Minibinder design against Alteromonas TusB

The target is TusB, a sulfurtransferase complex subunit from Alteromonas.

Target sequence: MLITISTPHLSATDKQFLTAAFEQTTSDIRVIFNGDGVYAPTLNGTFFDTLAHLEENESAQRFAYVSSDAVTRGACIPEHITPISYSEFAAISTKHKHWVSLS

The starting design is a helical minibinder of 77 residues: MREEVKYILRSVEVIMRAAAEAGDSKIFRKVRRRARKLLRKIKKYLKKNNLDDYDEYKRMKKSMKGLVKEFNEIYNN

Predicted complex (target, then binder):
Amino acid sequence: MLITISTPHLSATDKQFLTAAFEQTTSDIRVIFNGDGVYAPTLNGTFFDTLAHLEENESAQRFAYVSSDAVTRGACIPEHITPISYSEFAAISTKHKHWVSLS
Amino acid sequence: MREEVKYILRSVEVIMRAAAEAGDSKIFRKVRRRARKLLRKIKKYLKKNNLDDYDEYKRMKKSMKGLVKEFNEIYNN
């Protein structure tokens, strides 16, 4: 499942969806922050830290952000989130059968 | 249920725009093929539930058509 976050704030519904998805240990989850969503990991840092601890194998590979969007916005991204290009974003999307974008 | 459909429809637009931004026609065609499969599944679901005139689905189809036209104009000439 590919989950994209393109807004800086998460609704209660968005947080419930993310929590439920991460509690399913058999799901192949990738989360990508793009556009204004590059602000979300810092603005909701405690929530995303909690999600990362739901995994037995804490892997930074689950979370990525589009580096060009962060640069143009001057956003500071936590070190454990992987910078990617839009080419990489598009390539990742072809590897997931299910796509979801929050808010 | 409607929230899940909205999440999927939004994802099609976000990911198609990401593929267009990438500027690689091969990747764009792969993404478009998958996006069309997802939209077909949603159409079947909406029809089964008597939601054939769901406005967000119609807006997404129009947005996709415009994006494909714009991309083709950039990379066909």
């Amino acid at each position: 499942m590919l989950i994209t976050i393109s807004t800086p704030h998460l609704s209660a519904t968005d947080k419930q969806f993310l929590t439920a998805a991460f509690e399913q240990t058999t799901s192949d989850i990738r989360v990508i922050f793009n556009g204004d969503g590059v602000y979300a990991p810092t603005l909701n840092g405690t929530f995303f830290d909690t999600l990362a601890h739901l995994e037995e194998n804490e892997s930074a590979q689950r979370f990525a952000y589009v580096s060009s969007d962060a640069v143009t916005r001057g956003a500071c991204i936590p070190e454990h989130i992987t910078p990617i290009s839009y080419s990489e974003f598009a390539a990742i999307s072809t590897k997931h059968k299910h796509w979801v974008s929050l808010s | 249920m409607r929230e899940e459909v909205k999440y999927i429809l939004r994802s099609v637009e976000v990911i198609m725009r990401a593929a267009a931004e990438a500027g690689d026609s091969k990747i764009f065609r792969k993404v478009r093929r998958r996006a069309r499969k997802l939209l077909r599944k949603i159409k079947k679901y909406l029809k089964k539930n008597n939601l054939d005139d769901y406005d967000e689905y119609k807006r997404m189809k129009k947005s996709m058509k415009g994006l494909v036209k714009e991309f083709n104009e950039i990379y066909n000439n």

The target site combines strand residues (L2, T4 and H98 to S101), a helical stretch from Y86 to K95, and D14 and F17 on another helix, with adjoining loops. The binder meets it with its first two helices. All structures and effects on binding described here come from computation, and none has been measured. Each mutant is made from the best design so far and compared with it.

1. Y7E/L38N is predicted to bind much worse. In the binder's first helix, Y7 hydrogen-bonds to target D14, packs against F17, V100 and L102, and shares a backbone hydrogen bond with S101. Glutamate only grazes V100 and S101. In the second helix, N38 gives up most of leucine's contact with target W99. Both mutations put polar groups against hydrophobic surface, and either could be responsible.

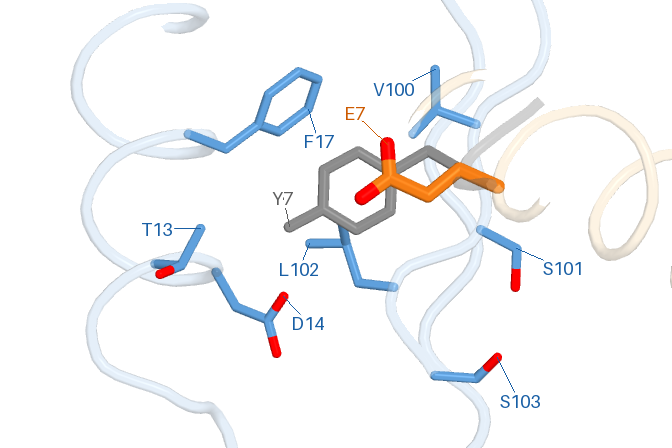
Y7E near target D14, F17, V100 and L102, with the old side chain in gray, the new one in orange and target residues in blue. Each close-up shows one of several predicted models, with close polar atoms joined by dashes; the discussion ignores those that don't recur across predictions.

2. Y7R/V12I/V14G also has far weaker predicted binding. Arginine forms a salt bridge with target D14 and keeps the contacts with V100 and the S101 backbone, but leaves F17 and L102. I12 packs more fully on target W99, while glycine at binder position 14 abandons target T4. The new charge pair apparently cannot make up for the lost packing.

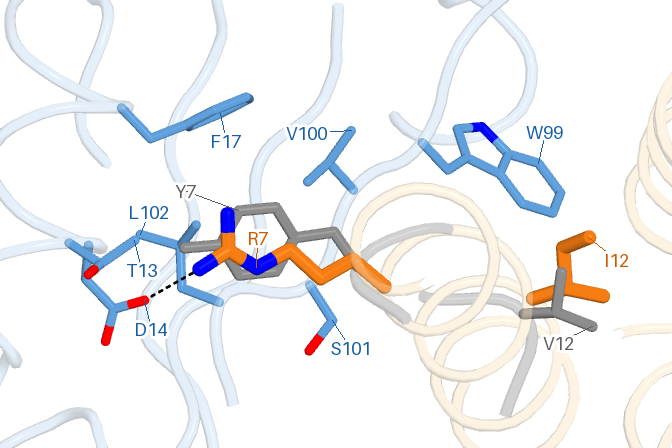
Y7R and V12I with target D14, F17, W99 and V100.

3. I27V/K65D/L67Y leaves predicted binding about the same and is not kept. In the second helix, valine rests on target A90 as isoleucine does, although binder I15 loses contact with target L2. Positions 65 and 67, in the third helix, have no lasting target contact before or after, which may explain the tolerance.

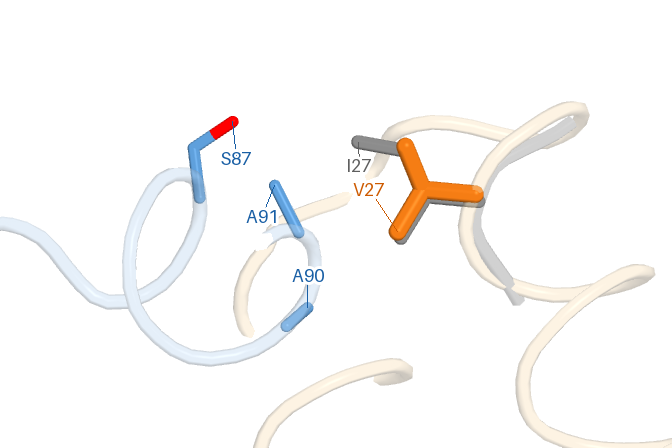
I27V beside target S87, A90 and A91.

4. R10Q/I15M/A35Q is predicted to bind far worse. Q10 trades arginine's packing on target S103 for a hydrogen bond to the S101 backbone. Methionine reaches the same target residues as I15 (L2, T4, F89, S93 and W99), while Q35 loses alanine's contact with W99. The lost packing or methionine's greater flexibility may matter, but the contacts do not clearly explain so large a drop.

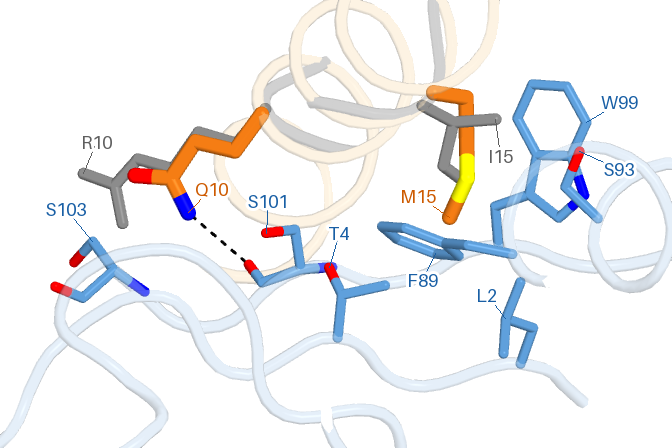
I15M and R10Q with target L2, T4, F89, W99 and S103.

5. With V14A/E21D, predicted binding falls sharply and the binder has no reliable placement. In the starting design, binder V14 packs on target T4 and E21 on target Y86. Both mutations shorten a first-helix side chain, plausibly removing support at separate points along it.

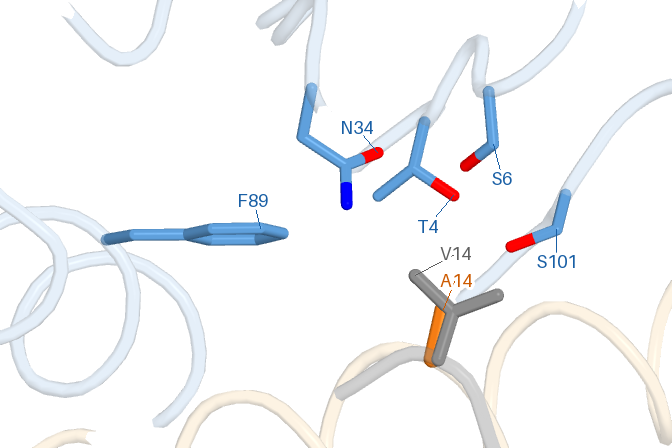
V14A, overlaid on the earlier design's pose, near target T4, F89 and S101.

6. V14N/A19M is expected to bind much worse, again without a dependable bound structure. Asparagine is close to valine in size but brings an amide to the contact with target T4. Methionine adds bulk where binder A19 only brushes target A90. An unsatisfied polar group and crowding are both possible causes.

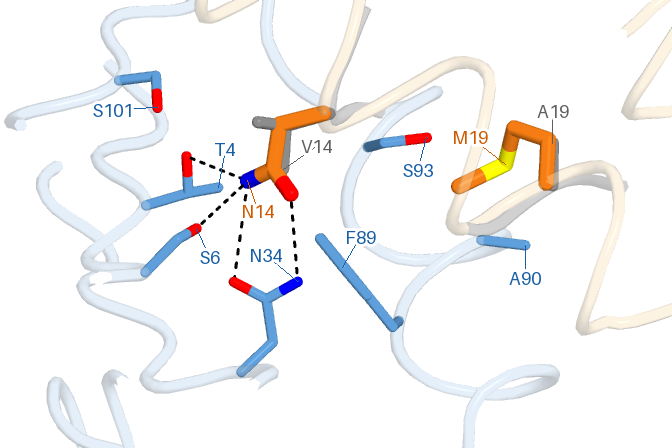
V14N and A19M with target T4, F89, A90 and S93.

7. A19D/E21D scores as a far weaker predicted binder, and its position on the target is uncertain. The mutations place short, negatively charged side chains near target A90 and Y86. Aspartate has less hydrocarbon than E21 to lay against the tyrosine ring, and it is a poor helix former.

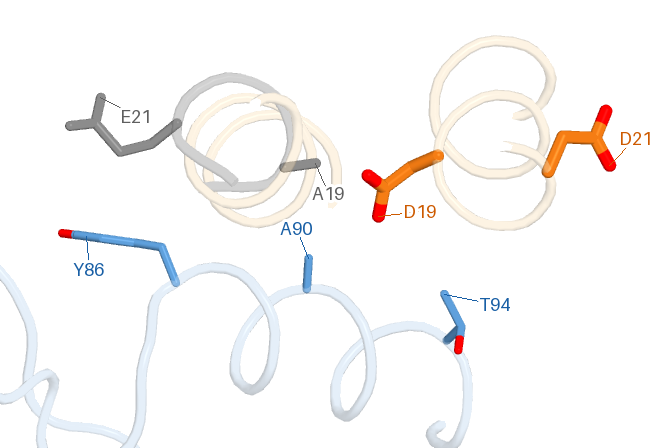
E21D and A19D, overlaid on the earlier design's pose, near target Y86, A90 and T94.

8. For E21Q/A22M, the prediction is much worse binding, with no settled arrangement of the complex. Glutamine keeps the length of the side chain that packs on target Y86 but removes its charge. Methionine is the larger structural change, and may not fit where binder A22 lies against target S87.

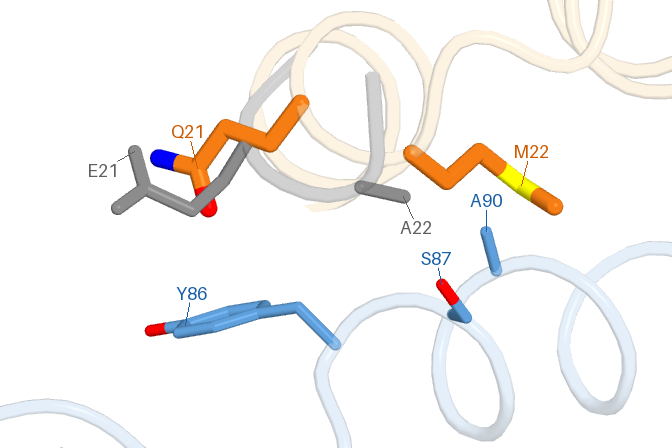
A22M and E21Q beside target Y86, S87 and A90.

9. I15W/E21R is predicted to bind far worse and cannot be placed with confidence. Binder I15 sits among target L2, T4, F89, S93 and W99, a space that tryptophan probably overfills. The simultaneous charge reversal beside target Y86 may also contribute.

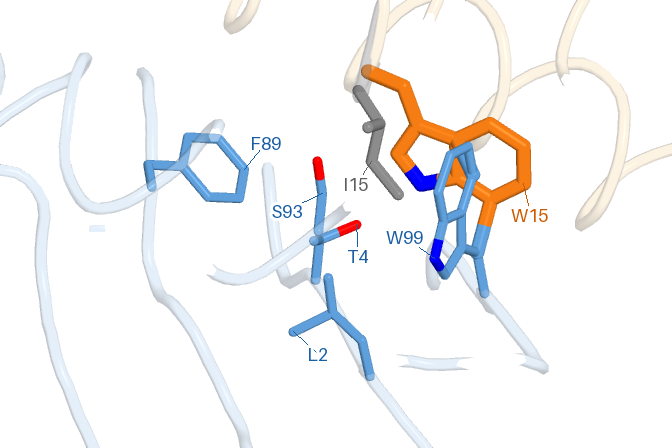
I15W among target L2, T4, F89, S93 and W99.

10. E21M/A22G is predicted to bind better and becomes the best design so far. Methionine keeps the packing on target Y86 with a nonpolar side chain well suited to an aromatic ring, while G22 only skims Y86 and S87. Binder I27 gains target A91, and R34 adds a hydrogen bond to the target S93 backbone. Binder I15 and A35 lose their packing on L2 and W99, respectively. The helices seem to settle a little differently, though neither mutation can be credited alone.

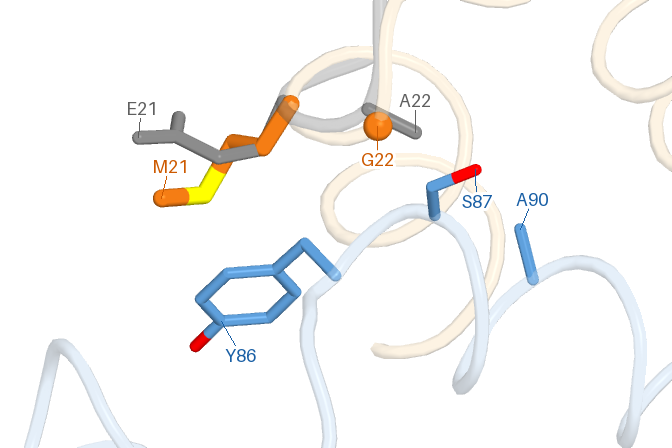
A22G and E21M next to target Y86, S87 and A90.

11. Adding K30E/A35P makes predicted binding much worse. Glutamate packs on target T94 just as lysine does, and proline loses only a faint contact with target W99. These changes explain little. A likelier cause is proline distorting the second helix next to binder R34, although the charge reversal may count too.

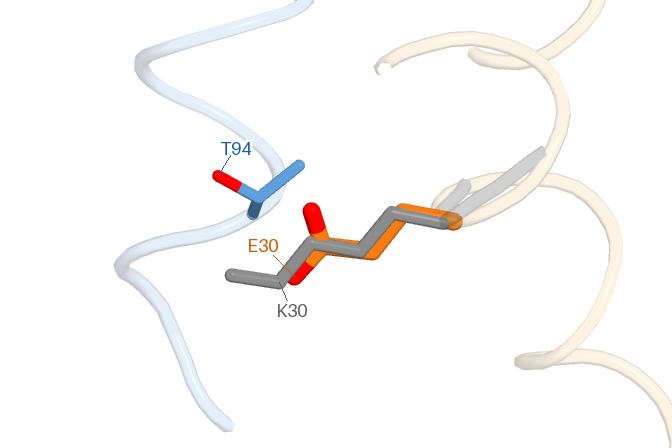
K30E against target T94.

12. A18R/I27A brings a large predicted loss, and no convincing complex emerges. Binder A18 lies against target Y86 and F89, where a long, charged arginine would be hard to accommodate. Alanine at position 27 also removes most of the side chain that covers target A90 and A91.

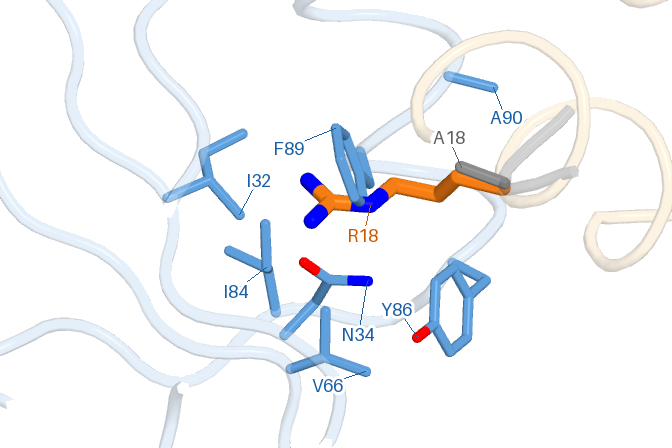
A18R, overlaid on the earlier design's pose, near target N34, Y86 and F89.

13. Y7G/V31I/R34G is predicted to bind much worse. G7 keeps the backbone hydrogen bond with target S101 but none of tyrosine's side-chain contacts. G34 loses arginine's hydrogen bonds to the target backbone at S93, T94 and H96, and barely reaches W99. I31 packs more firmly on target A90 and T94 than valine does, which seems small compensation. The glycines may also weaken their helices.

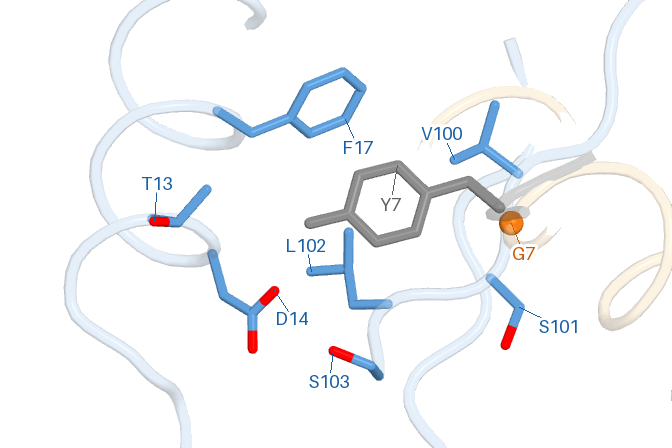
Y7G with target D14, F17, V100, S101 and L102.

14. The computed binding of S11Q/V14A/K30V is far poorer, with no trustworthy placement. Binder S11 fits against target W99, V100 and S101 and hydrogen-bonds to the W99 backbone, so glutamine may be too long. The other mutations shorten the side chains that meet target T4 and T94.

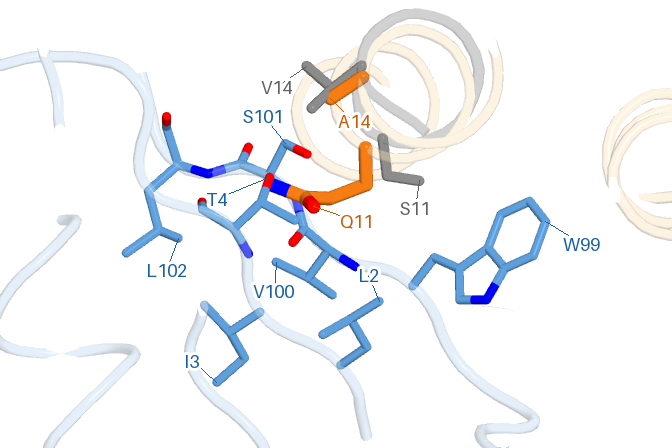
S11Q and V14A, overlaid on the earlier design's pose, near target T4, W99, V100 and S101.

15. V14I/A19Q/K30M is also predicted to bind far worse, and its bound position is unresolved. Isoleucine adds just one carbon beside target T4, glutamine enlarges the residue facing A90, and methionine removes the charge near T94. Crowding at binder position 14 or 19 is plausible, but there are no reliable new contacts to check.

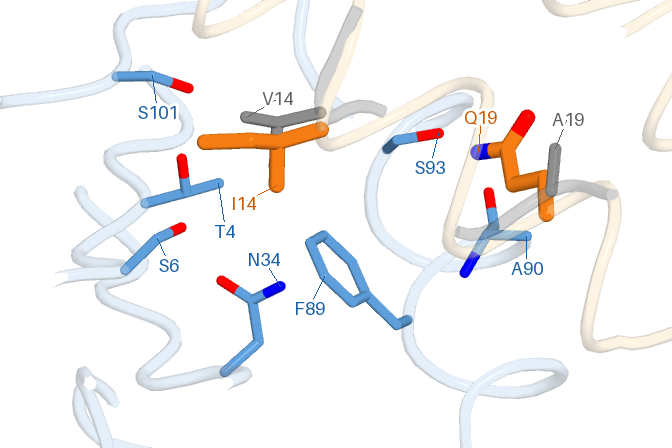
V14I and A19Q, overlaid on the earlier design's pose, near target T4, F89 and A90.

16. V14F/A18L gives much weaker predicted binding. Phenylalanine packs on target S6 and S101 instead of T4, and leucine reaches target N34 as well as Y86 and F89. Binder Y7 loses target D14 and F17, and its hydrogen bonding to S101 rearranges. The added bulk appears to shift the first helix, so the new contacts come at the expense of existing ones.

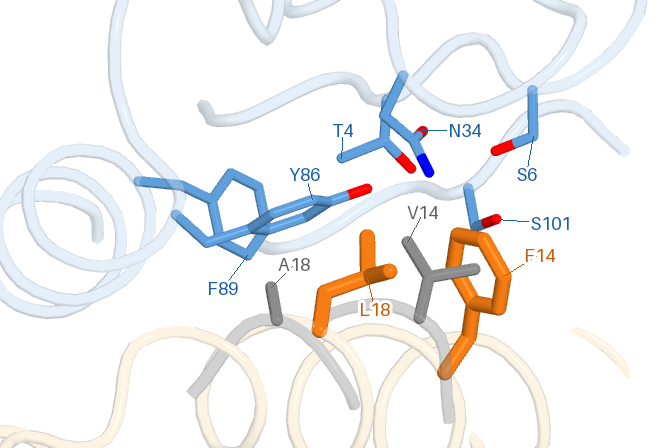
V14F and A18L with target T4, S6, N34, Y86 and F89.

17. R34K/L67Y makes little difference to predicted binding and is not carried forward. Lysine keeps the hydrogen bond to the target H96 backbone and the packing on W99, while giving up S93 and T94. Y67 stays clear of the target. A long, positive side chain seems sufficient at binder position 34, even without all of arginine's bonds.

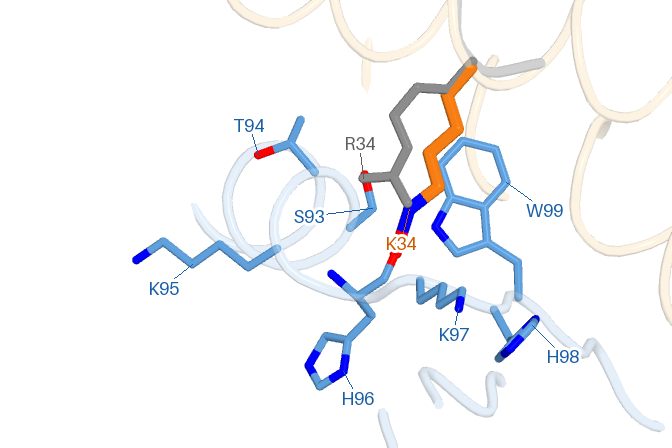
R34K with target S93, T94, H96 and W99.

18. Predicted binding drops steeply with R10H/V14A/I15T. Histidine hydrogen-bonds to target S103, where arginine only packs. Threonine still contacts target S93 and W99 but is smaller and more polar than isoleucine, and A14 scarcely reaches target T4. Thinner hydrophobic packing in the middle of the first helix is a reasonable explanation.

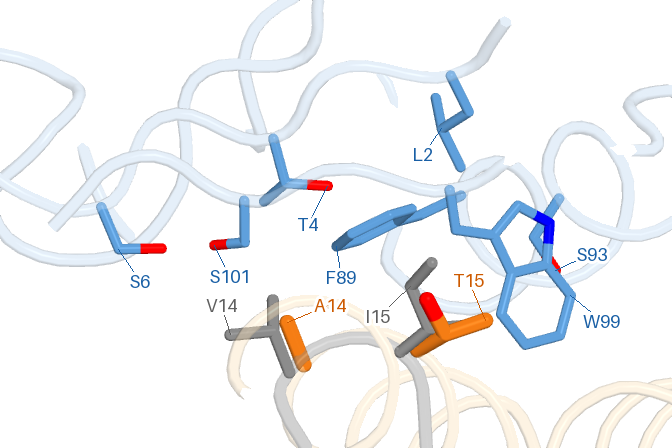
I15T and V14A with target T4, F89, S93 and W99.

19. L38K/Y54M/M64V is predicted to bind better and is kept. Lysine's hydrocarbon stem preserves the packing on target W99, unlike the short asparagine in mutant 1, and K38 adds a hydrogen bond to the target K97 backbone. Positions 54 and 64, in the third helix, have no persistent target contact in either form. K38 is the most direct explanation, but an effect of the other mutations on the binder's fold cannot be excluded.

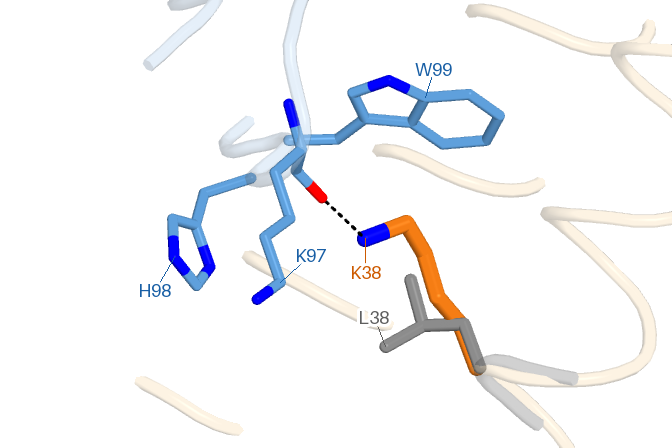
L38K beside target K97, H98 and W99.

The best design overall is mutant 19, which carries E21M/A22G/L38K/Y54M/M64V. It is predicted to bind far better than the starting design, and its modelled interface is confident.

Final sequence: MREEVKYILRSVEVIMRAAAMGGDSKIFRKVRRRARKKLRKIKKYLKKNNLDDMDEYKRMKKSVKGLVKEFNEIYNN

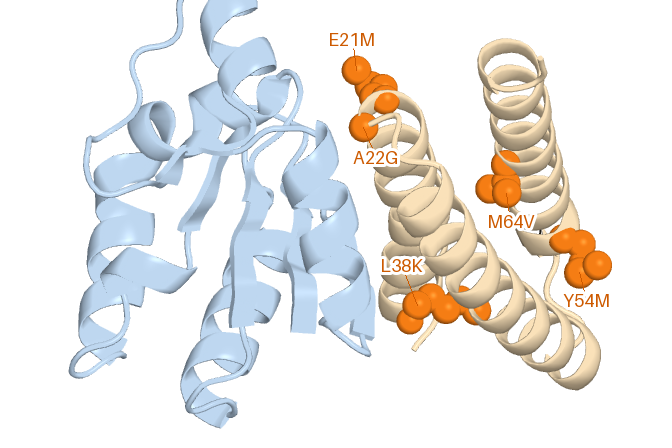
The final complex, with the target in pale blue, the binder in pale orange and side chains that differ from the start as orange spheres.

The predictions favor a closely fitted first helix. Binder Y7 supplies a ring for target F17, V100 and L102 and a hydrogen bond to D14. Small residues suit positions 11 and 18, with serine bonding to the target W99 backbone and alanine lying against Y86 and F89. Medium, branched hydrophobic residues suit positions 14 and 15, with valine on target T4 and isoleucine on S93 and W99. Methionine at 21, against target Y86, is favored together with glycine at 22.

On the second helix, the predictions favor isoleucine or valine at 27, over target A90, and long, positive side chains at 34 and 38 that pack on W99 and hydrogen-bond to the neighboring target backbone. Binder R10 and K30, against target S103 and T94, remain unchanged in every favored design.

The predictions argue against added bulk at binder positions 11, 18, 19 and 22, replacing Y7, V14 or I15, putting proline in the second helix, and trading hydrophobic packing for an isolated polar contact. Every mutant combines several mutations, so these preferences are inferences from combinations.